Fitting a minibinder to a TetR-family regulator

The surface this binder covers belongs to a TetR-family transcriptional regulator from the Rhizobium/Agrobacterium group. It is mostly helical, with a nonpolar stretch flanked by charged side chains and short loops. Against it lie the two long helices of a 91-residue minibinder.

Target sequence: MGKEGVPAGRPAGERMARRPRRKAEETREDILSMAELLFRQRGFVAVSIADIASSLGMSPANVFKHFHSKVALVDAIAERHLGNATERFGSFDRNLPPKEQLLRFVLRLLDSHLNDIQENPYIFEMVLTTVQAKLEAGNRYRQRIEQQLEEIIREGVSTDHYKCSDPRRAAHTVADVLASVLHPVLIARDDKDTLVHRAEEIVCFVDTALQNSAC

Starting binder: SEDEQEEKNRRIEEEFERQQMILLKLMRKVRKIINKLHKKIKKAKKDGDKKKAKKLRKILEKKKELYEKLLDAFAEVFQALDDFEKKAYSQ

Predicted complex (target, then binder):
Amino acid sequence: MGKEGVPAGRPAGERMARRPRRKAEETREDILSMAELLFRQRGFVAVSIADIASSLGMSPANVFKHFHSKVALVDAIAERHLGNATERFGSFDRNLPPKEQLLRFVLRLLDSHLNDIQENPYIFEMVLTTVQAKLEAGNRYRQRIEQQLEEIIREGVSTDHYKCSDPRRAAHTVADVLASVLHPVLIARDDKDTLVHRAEEIVCFVDTALQNSAC
Amino acid sequence: SEDEQEEKNRRIEEEFERQQMILLKLMRKVRKIINKLHKKIKKAKKDGDKKKAKKLRKILEKKKELYEKLLDAFAEVFQALDDFEKKAYSQ
């Protein structure tokens, strides 16, 4: 029953591992799905690799072959949560002035990050841990934010609204400045009205700086 | 033996997880205090009581510092668990 074809055009004798690769991907997904279910029910601290293995009817050693630590598993789940860039970034309207595009992007992200905090305490704890422990999911998420900022800045340059010579570097700097209104650790400790006002002020400063060749 | 090493590894992992749980419970308590302080500060400002708002804000900043220290400690334990598991299970 488990017969599987070799793709056409593959050189004979170079390699083979076709069945193991496909099975490994399916097993990895099963582990991720079970871990996420258990983490949502009990929190990631309270769930061991052994608990996940038991729930799937496999050995802890087998789980560790796919995820070499509980931290690696948390990172993978955080990536799924943070990887839906379209949902987090919202609609992008290039007909708006660059300042308005920046503000809408920042406020959408702020609302998204605050909703994470309010809707599921275990998701909040996972996101904070991802950021504070510098897990790869957080790094990739930051890079996606920078890419969107860069696009807005480049559009402003193309229409002569901004005089920025290095939009990529500017986007990196803008993301750093926006940390006070987007960074989970900082926003968890602040009031939403204060954060919105701060975002408006920061975007105003950033827009002015980009217009005057500050980068 | 493999069974003995596996049991030893689990006891070490359980100790890391116990430390994380203690820190997590403290973080949850401090966060609740922070949220209550924000509400009290907002009310004091509405009532025009600037002295009370200023006093509460000083307390709020101390609690924010405590929260950050707890999070740093939690992240250090998290990283230590990661290092242990990668070493213990990487072959």
């Amino acid at each position: 029953m488990g017969k599987e074809g070799v793709p056409a055009g593959r050189p004979a004798g170079e390699r083979m591992a076709r069945r193991p690769r496909r099975k490994a991907e399916e097993t990895r997904e099963d582990i991720l799905s079970m871990a996420e279910l258990l983490f949502r029910q009990r929190g990631f601290v309270a769930v061991s690799i052994a608990d996940i293995a038991s729930s799937l009817g496999m050995s802890p050693a087998n789980v560790f072959k796919h995820f070499h630590s509980k931290v690696a598993l948390v990172d993978a789940i955080a990536e799924r949560h943070l990887g839906n860039a379209t949902e987090r970034f919202g609609s992008f309207d290039r007909n708006l002035p660059p300042k308005e595009q920046l503000l809408r992007f920042v406020l959408r992200l702020l609302d998204s990050h605050l909703n994470d905090i309010q809707e599921n305490p275990y998701i909040f704890e996972m996101v904070l841990t991802t950021v504070q422990a510098k897990l790869e999911a957080g790094n990739r998420y930051r890079q996606r934010i920078e890419q969107q900022l860069e696009e807005i800045i480049r559009e402003g340059v193309s229409t002569d609204h901004y005089k920025c010579s290095d939009p990529r570097r500017a986007a990196h700097t803008v993301a750093d400045v926006l940390a006070s209104v987007l960074h989970p650790v900082l926003i968890a400790r602040d009031d939403k009205d204060t954060l919105v006002h701060r975002a408006e002020e920061i975007v105003c400063f950033v827009d002015t700086a980009l217009q005057n060749s500050a980068c | 033996s493999e069974d003995e090493q596996e049991e030893k590894n689990r006891r070490i992992e359980e100790e890391f997880e116990r430390q994380q749980m203690i820190l997590l419970k403290l973080m949850r308590k401090v966060r609740k205090i922070i949220n209550k302080l924000h509400k009290k500060i907002k009310k004091a400002k509405k009532d025009g009581d600037k002295k009370k708002a200023k006093k509460l804000r000083k307390i709020l900043e101390k609690k924010k510092e405590l929260y950050e220290k707890l999070l740093d400690a939690f992240a250090e334990v998290f990283q230590a668990l990661d290092d242990f598991e990668k070493k213990a299970y990487s072959q």

All structures and effects here are computed rather than measured, with each effect coming from a comparison of modelled interfaces. Every design is made from the incumbent, the best design so far, and judged against it. Mutations always refer to the binder.

What does A75Q do in the binder's second helix? It brings a large predicted loss. Ala75 sits against the target's Gln132 and Ala133, and with glutamine there the binder can no longer be placed reliably. A spot that suits a methyl group probably lacks room for a longer, polar side chain.

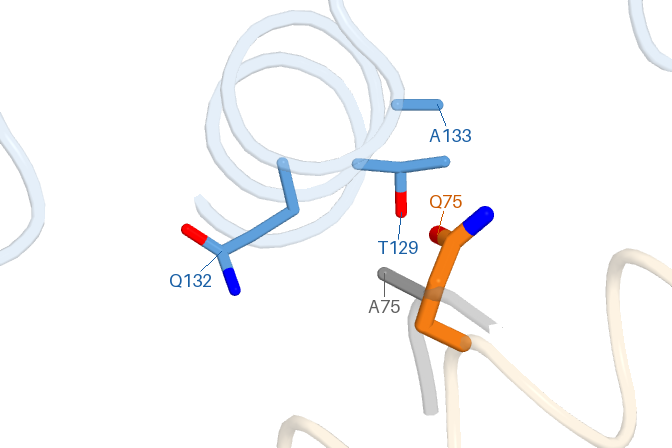
A75Q beside target Thr129, Gln132 and Ala133, with the old side chain gray, the new one orange and target residues blue. Only one of the repeated predictions is pictured each time, with dashes for its possible hydrogen bonds; only those that persist from model to model count as bonds in the text.

How do E6D, Y67F and E85Y fare together? The result is a predicted loss. Binder position 6 makes no lasting contact either way. Phe67 keeps the target's Arg189 but lets go of Leu128. Glu85 lay against target Phe64 and Ser69 and hydrogen-bonded to the Lys70 backbone, whereas Tyr85 rests on Ile49, Ser69 and Lys70 without that bond. Losing it may matter, but this design cannot separate the mutations.

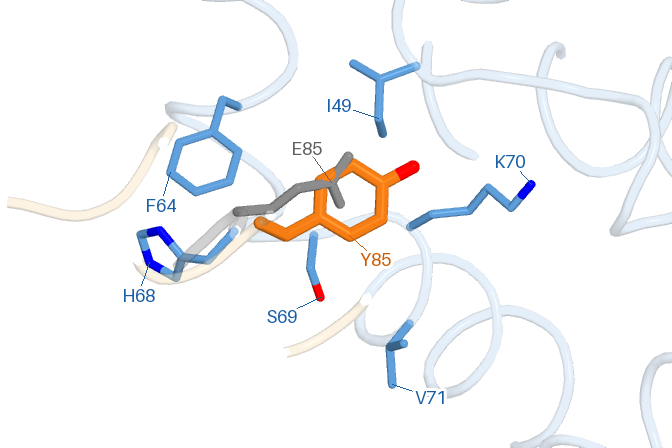
E85Y with target Ile49, Phe64, Ser69 and Lys70.

Does the charge reversal E76K matter? The prediction is essentially unchanged. Neither side chain engages the target, which probably explains the tolerance. The binder's Tyr67 slips from target Leu128 and its Ala75 from Ala133, so small contact shifts can come without an evident cost. The incumbent stays.

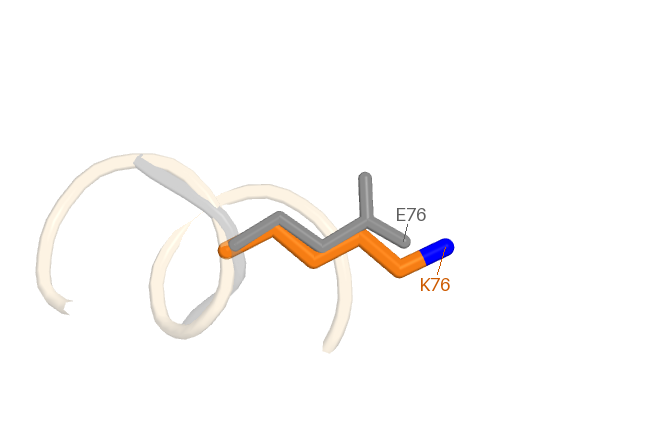
E76K, with no target residue close enough to draw.

What about K39A, in the first helix? It comes out about level, and is not adopted. The binder's Lys39 has no steady partner on the target, and neither does alanine, so shortening it appears to take nothing from the interface.

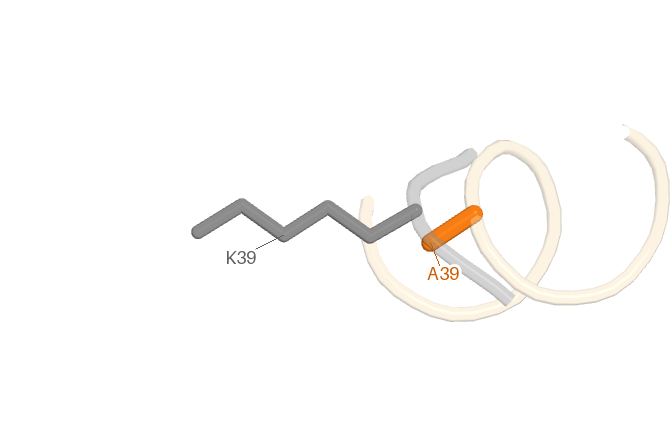
K39A, with no target residue near enough to show.

What follows from D82V? A predicted loss follows. The binder's Asp82 hydrogen-bonds to target Ser69 and leans on Val71, and valine keeps only the Val71 contact. A branched, nonpolar side chain may sit poorly beside this polar loop, offering the serine nothing in return for the space it takes.

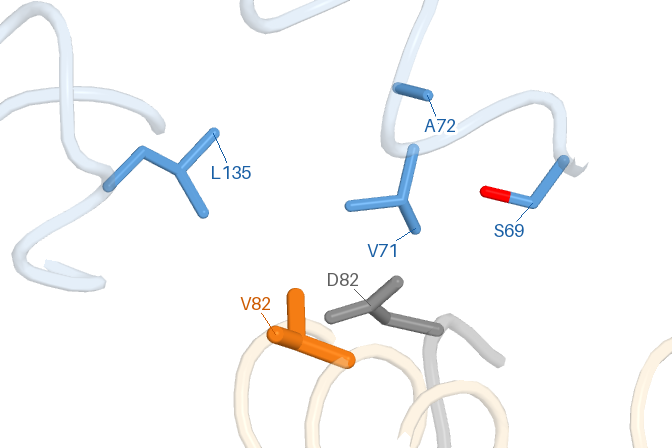
D82V next to target Ser69 and Val71.

How does the binder respond to L71Y, A75G and K86E? Together they give a predicted loss. Tyr71 retains leucine's contacts with target Leu128, Gln132 and Val185 and adds hydrogen bonds to Gln132. Gly75, however, gives up Ala133 and only grazes Gln132, while position 86 stays peripheral. In the first helix, the binder's Leu24, Arg31 and His38 also lose packing. Glycine's missing methyl and weak helix preference could contribute, though no mutation is isolated. Extra hydrogen bonds do not guarantee a gain.

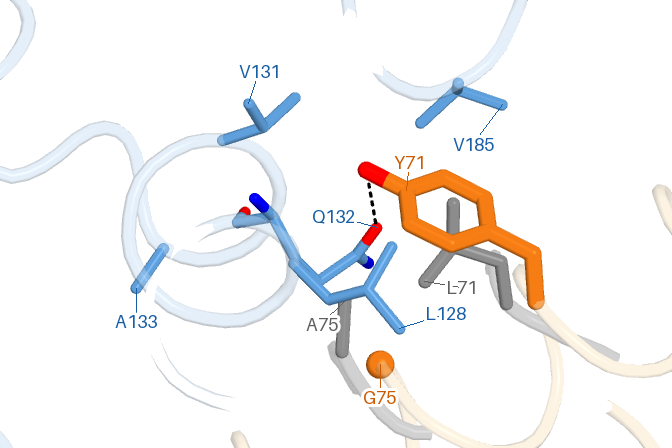
L71Y and A75G among target Leu128, Gln132, Ala133 and Val185.

Are R28K, E85Q and K86D an improvement? They amount to a predicted loss. The binder's Arg28 forms a salt bridge with target Glu125, which Lys28 fails to make despite its positive charge. Gln85 preserves glutamate's contacts, and Asp86 brushes target His68 and Ser69 as lysine did. The missing bridge is a plausible cause, since arginine reaches farther than lysine, but the other mutations may share the blame.

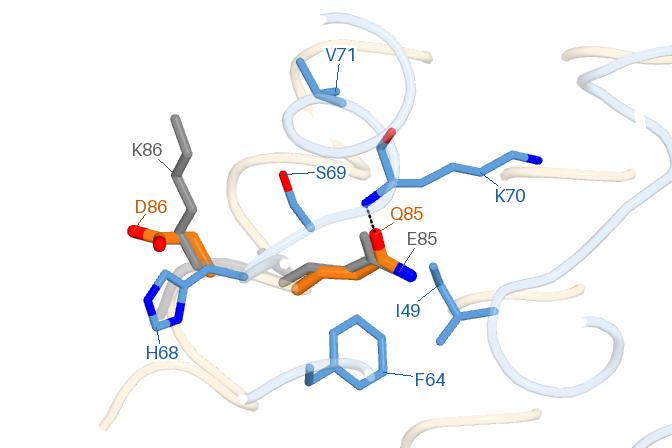
E85Q and K86D near target Phe64, His68, Ser69 and Lys70.

What happens with R28D, E68I and K86E? The predicted loss is large, and no dependable arrangement of the complex emerges. In the incumbent, binder Arg28 pairs with target Glu125 and binder Glu68 with target Arg189. Aspartate would face a like charge, isoleucine cannot form a salt bridge, and Glu86 adds negative charge at the rim. Removing both pairings at once may be too much, although their separate costs are unknown.

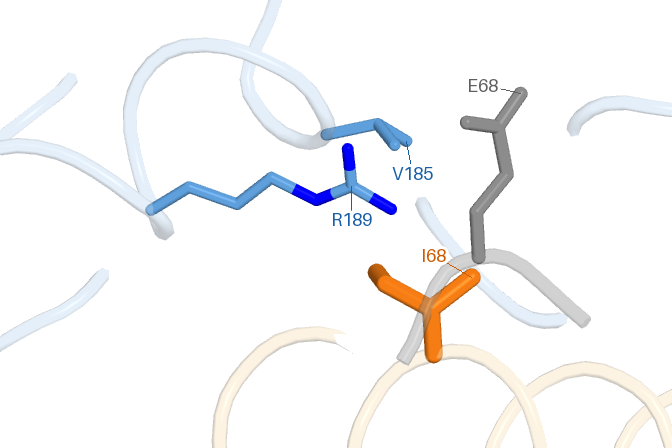
E68I beside target Val185 and Arg189.

And R28P on its own? This is a large predicted loss, again with no trustworthy placement of the binder. Proline cannot pair with target Glu125, and it lacks the backbone NH needed in the middle of a helix. Every replacement of binder Arg28 is consistent with the salt bridge mattering, but here damage to the helix could be just as important.

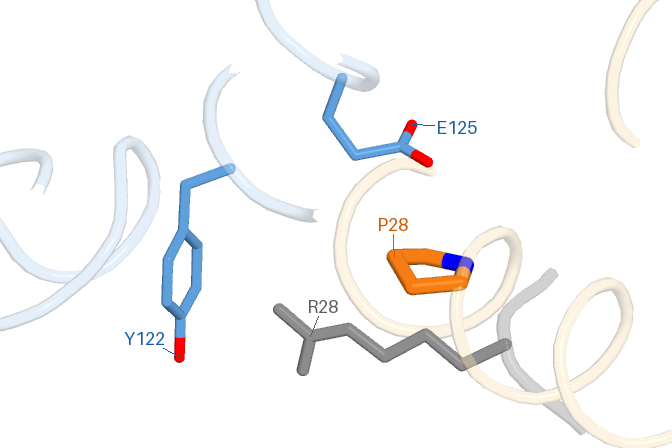
R28P facing target Tyr122 and Glu125.

Where does F78N leave the design? It leaves it with a predicted loss. The binder's Phe78 nestles among target Phe44, Val71, Val74, Thr129, Ala133 and Leu135. Asparagine manages only glancing contact with Phe44, Val71 and Thr129. A small polar amide probably cannot replace the nonpolar surface that the ring buries in this pocket.

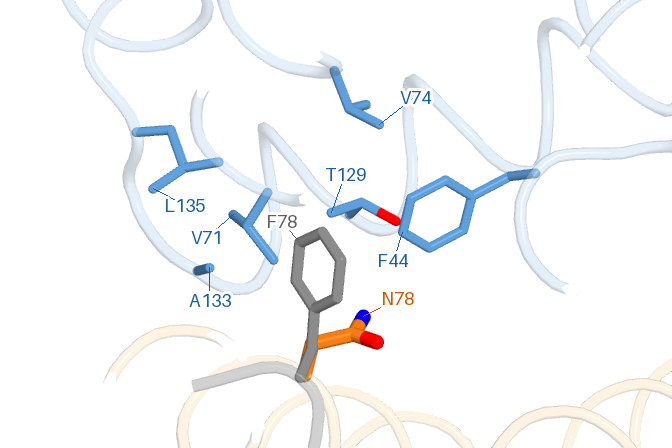
F78N amid target Phe44, Val71, Val74, Thr129, Ala133 and Leu135.

What is the effect of Q20M? It yields a predicted gain and becomes the incumbent. Both side chains rest against target Val45 from the binder's first helix, so the partner is unchanged. The likely difference is chemical: methionine has a similar reach to glutamine but offers valine a nonpolar surface in place of an amide.

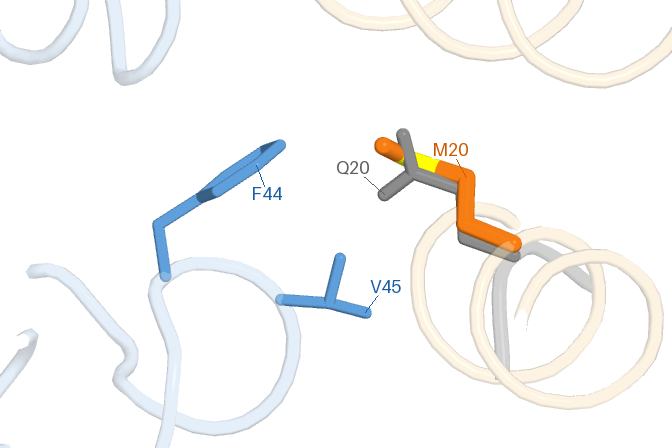
Q20M alongside target Phe44 and Val45.

With Met20 in place, how does R31Q do? It suffers a large predicted loss. The binder's Arg31 lies against target Phe124, while glutamine instead hydrogen-bonds to the backbone of Ala188. Arginine's length or charge may suit this region, but the contact swap alone does not explain so large a drop. The incumbent keeps its arginine.

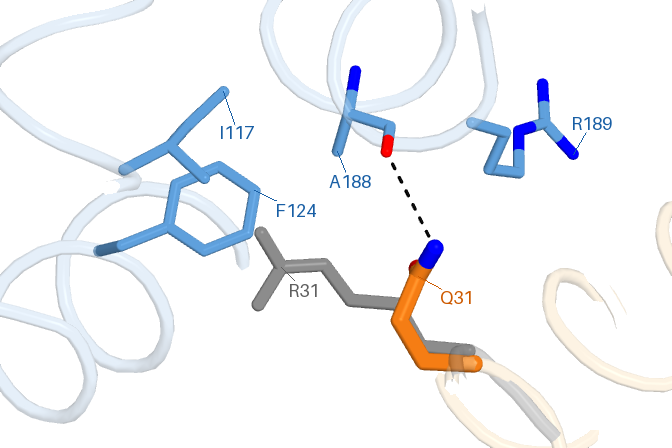
R31Q with target Ile117, Phe124, Ala188 and Arg189.

What does Q79L bring? A predicted gain results, and Leu79 joins Met20 in the incumbent. Glutamine only skims target Ala133, whereas leucine settles onto it, plausibly extending the nonpolar patch beside the binder's Phe78, which also touches Ala133 now. Binder Arg31 leaves target Phe124 in this design, so that particular contact seems dispensable.

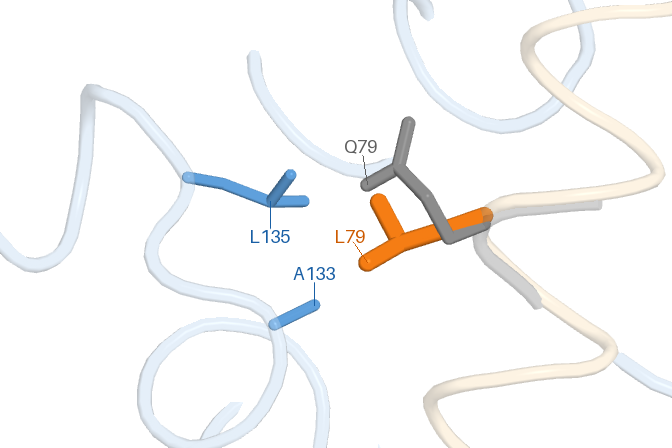
Q79L close to target Ala133 and Leu135.

How do R57K, D72S and D82G work out? The combination is a predicted gain, and all three are carried forward. Binder position 57 stays clear of the target. Ser72 gives up aspartate's hydrogen bond to target Gln132, and Gly82 gives up the one to Ser69, each keeping only faint contact. The binder's Leu81 now meets target Lys70, though its Phe78 loses Ala133 and Leu135.

The contacts do not clearly explain the gain, and no single mutation can claim it. Smaller side chains or less negative charge may let the helix seat differently. Since Gly82 also lacks the Ser69 bond, the earlier loss with valine may owe more to its shape than to that bond.

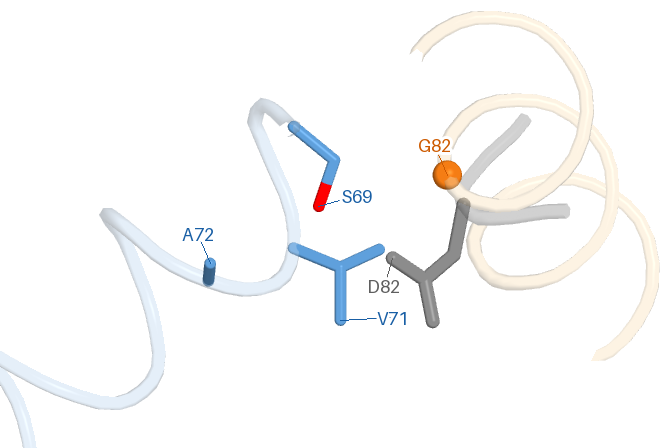
D82G near target Ser69, Val71 and Ala72.

Does K58A make a difference? There is no appreciable predicted change, and the incumbent stands. Neither lysine nor alanine at this binder position holds any contact with the target, which fits the tolerance seen at positions 39 and 76.

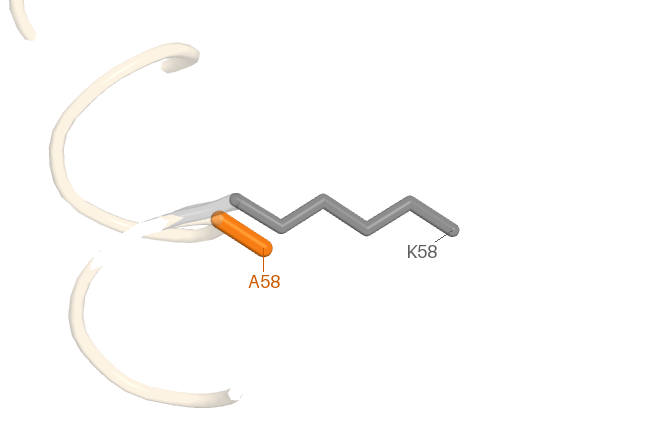
K58A, with no target residue within drawing distance.

What does Y67F do by itself? It roughly ties with the incumbent and is not kept. The binder's Tyr67 now touches target Leu128, Val185 and Ala188, and phenylalanine keeps Leu128 and Ala188 while trading Val185 for Arg189. The hydroxyl appears unnecessary. This hints that E6D or E85Y drove the earlier loss involving Y67F, although the background has since changed.

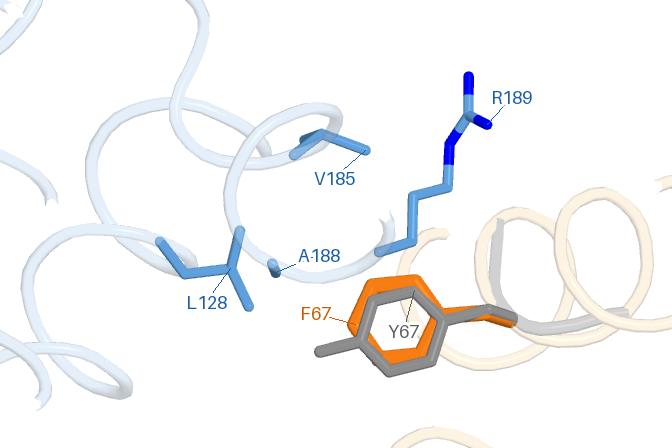
Y67F against target Leu128, Val185, Ala188 and Arg189.

The best design overall carries Q20M, R57K, D72S, Q79L and D82G. It shows a large predicted gain over the start, and its interface is modelled with confidence.

Final binder: SEDEQEEKNRRIEEEFERQMMILLKLMRKVRKIINKLHKKIKKAKKDGDKKKAKKLKKILEKKKELYEKLLSAFAEVFLALGDFEKKAYSQ

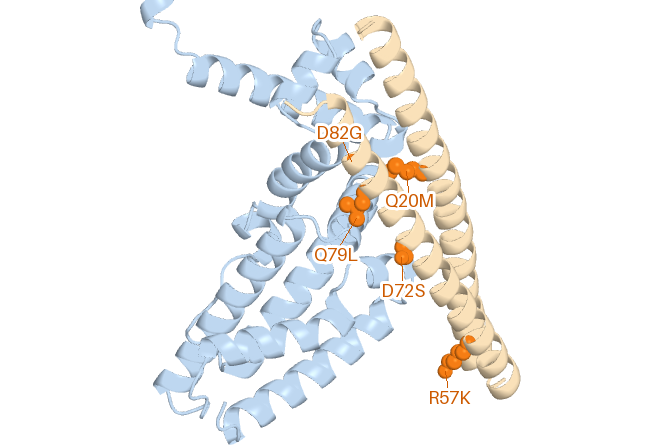
The whole final complex, with the target pale blue, the binder pale orange and side chains that differ from the start as orange spheres.

For this target, the predictions favor a nonpolar center with side chains matched to the available space. That means a large hydrophobic residue such as Phe78 in the pocket around target Phe44, Val71 and Val74, a small Ala75 against target Gln132 and Ala133, Leu79 on target Ala133, and Met20 on target Val45. Either tyrosine or phenylalanine serves at binder position 67. The binder's Met21, Leu24, Leu71 and Phe74 complete this surface, though none was varied alone.

Around that center, the predictions favor keeping Arg28 opposite target Glu125 and Arg31 beside target Ile117 and Ala188. The final model also pairs binder Glu17 with target Lys70, Glu68 with target Arg189, and Lys42 and Lys64 with the target's Asp190, Asp191 and Asp193 cluster, while binder Glu85 bonds to the target's Lys70 backbone. The individual worth of those links remains untested.

The mutations to avoid, by these predictions, are a longer polar residue at binder position 75, a small polar one at 78, proline at 28, glutamine at 31 and valine at 82, along with removing the salt bridges at 28 and 68 together. Positions that do not reach the target, such as 39, 58 and 76, tolerate the changes tried but show no predicted gain.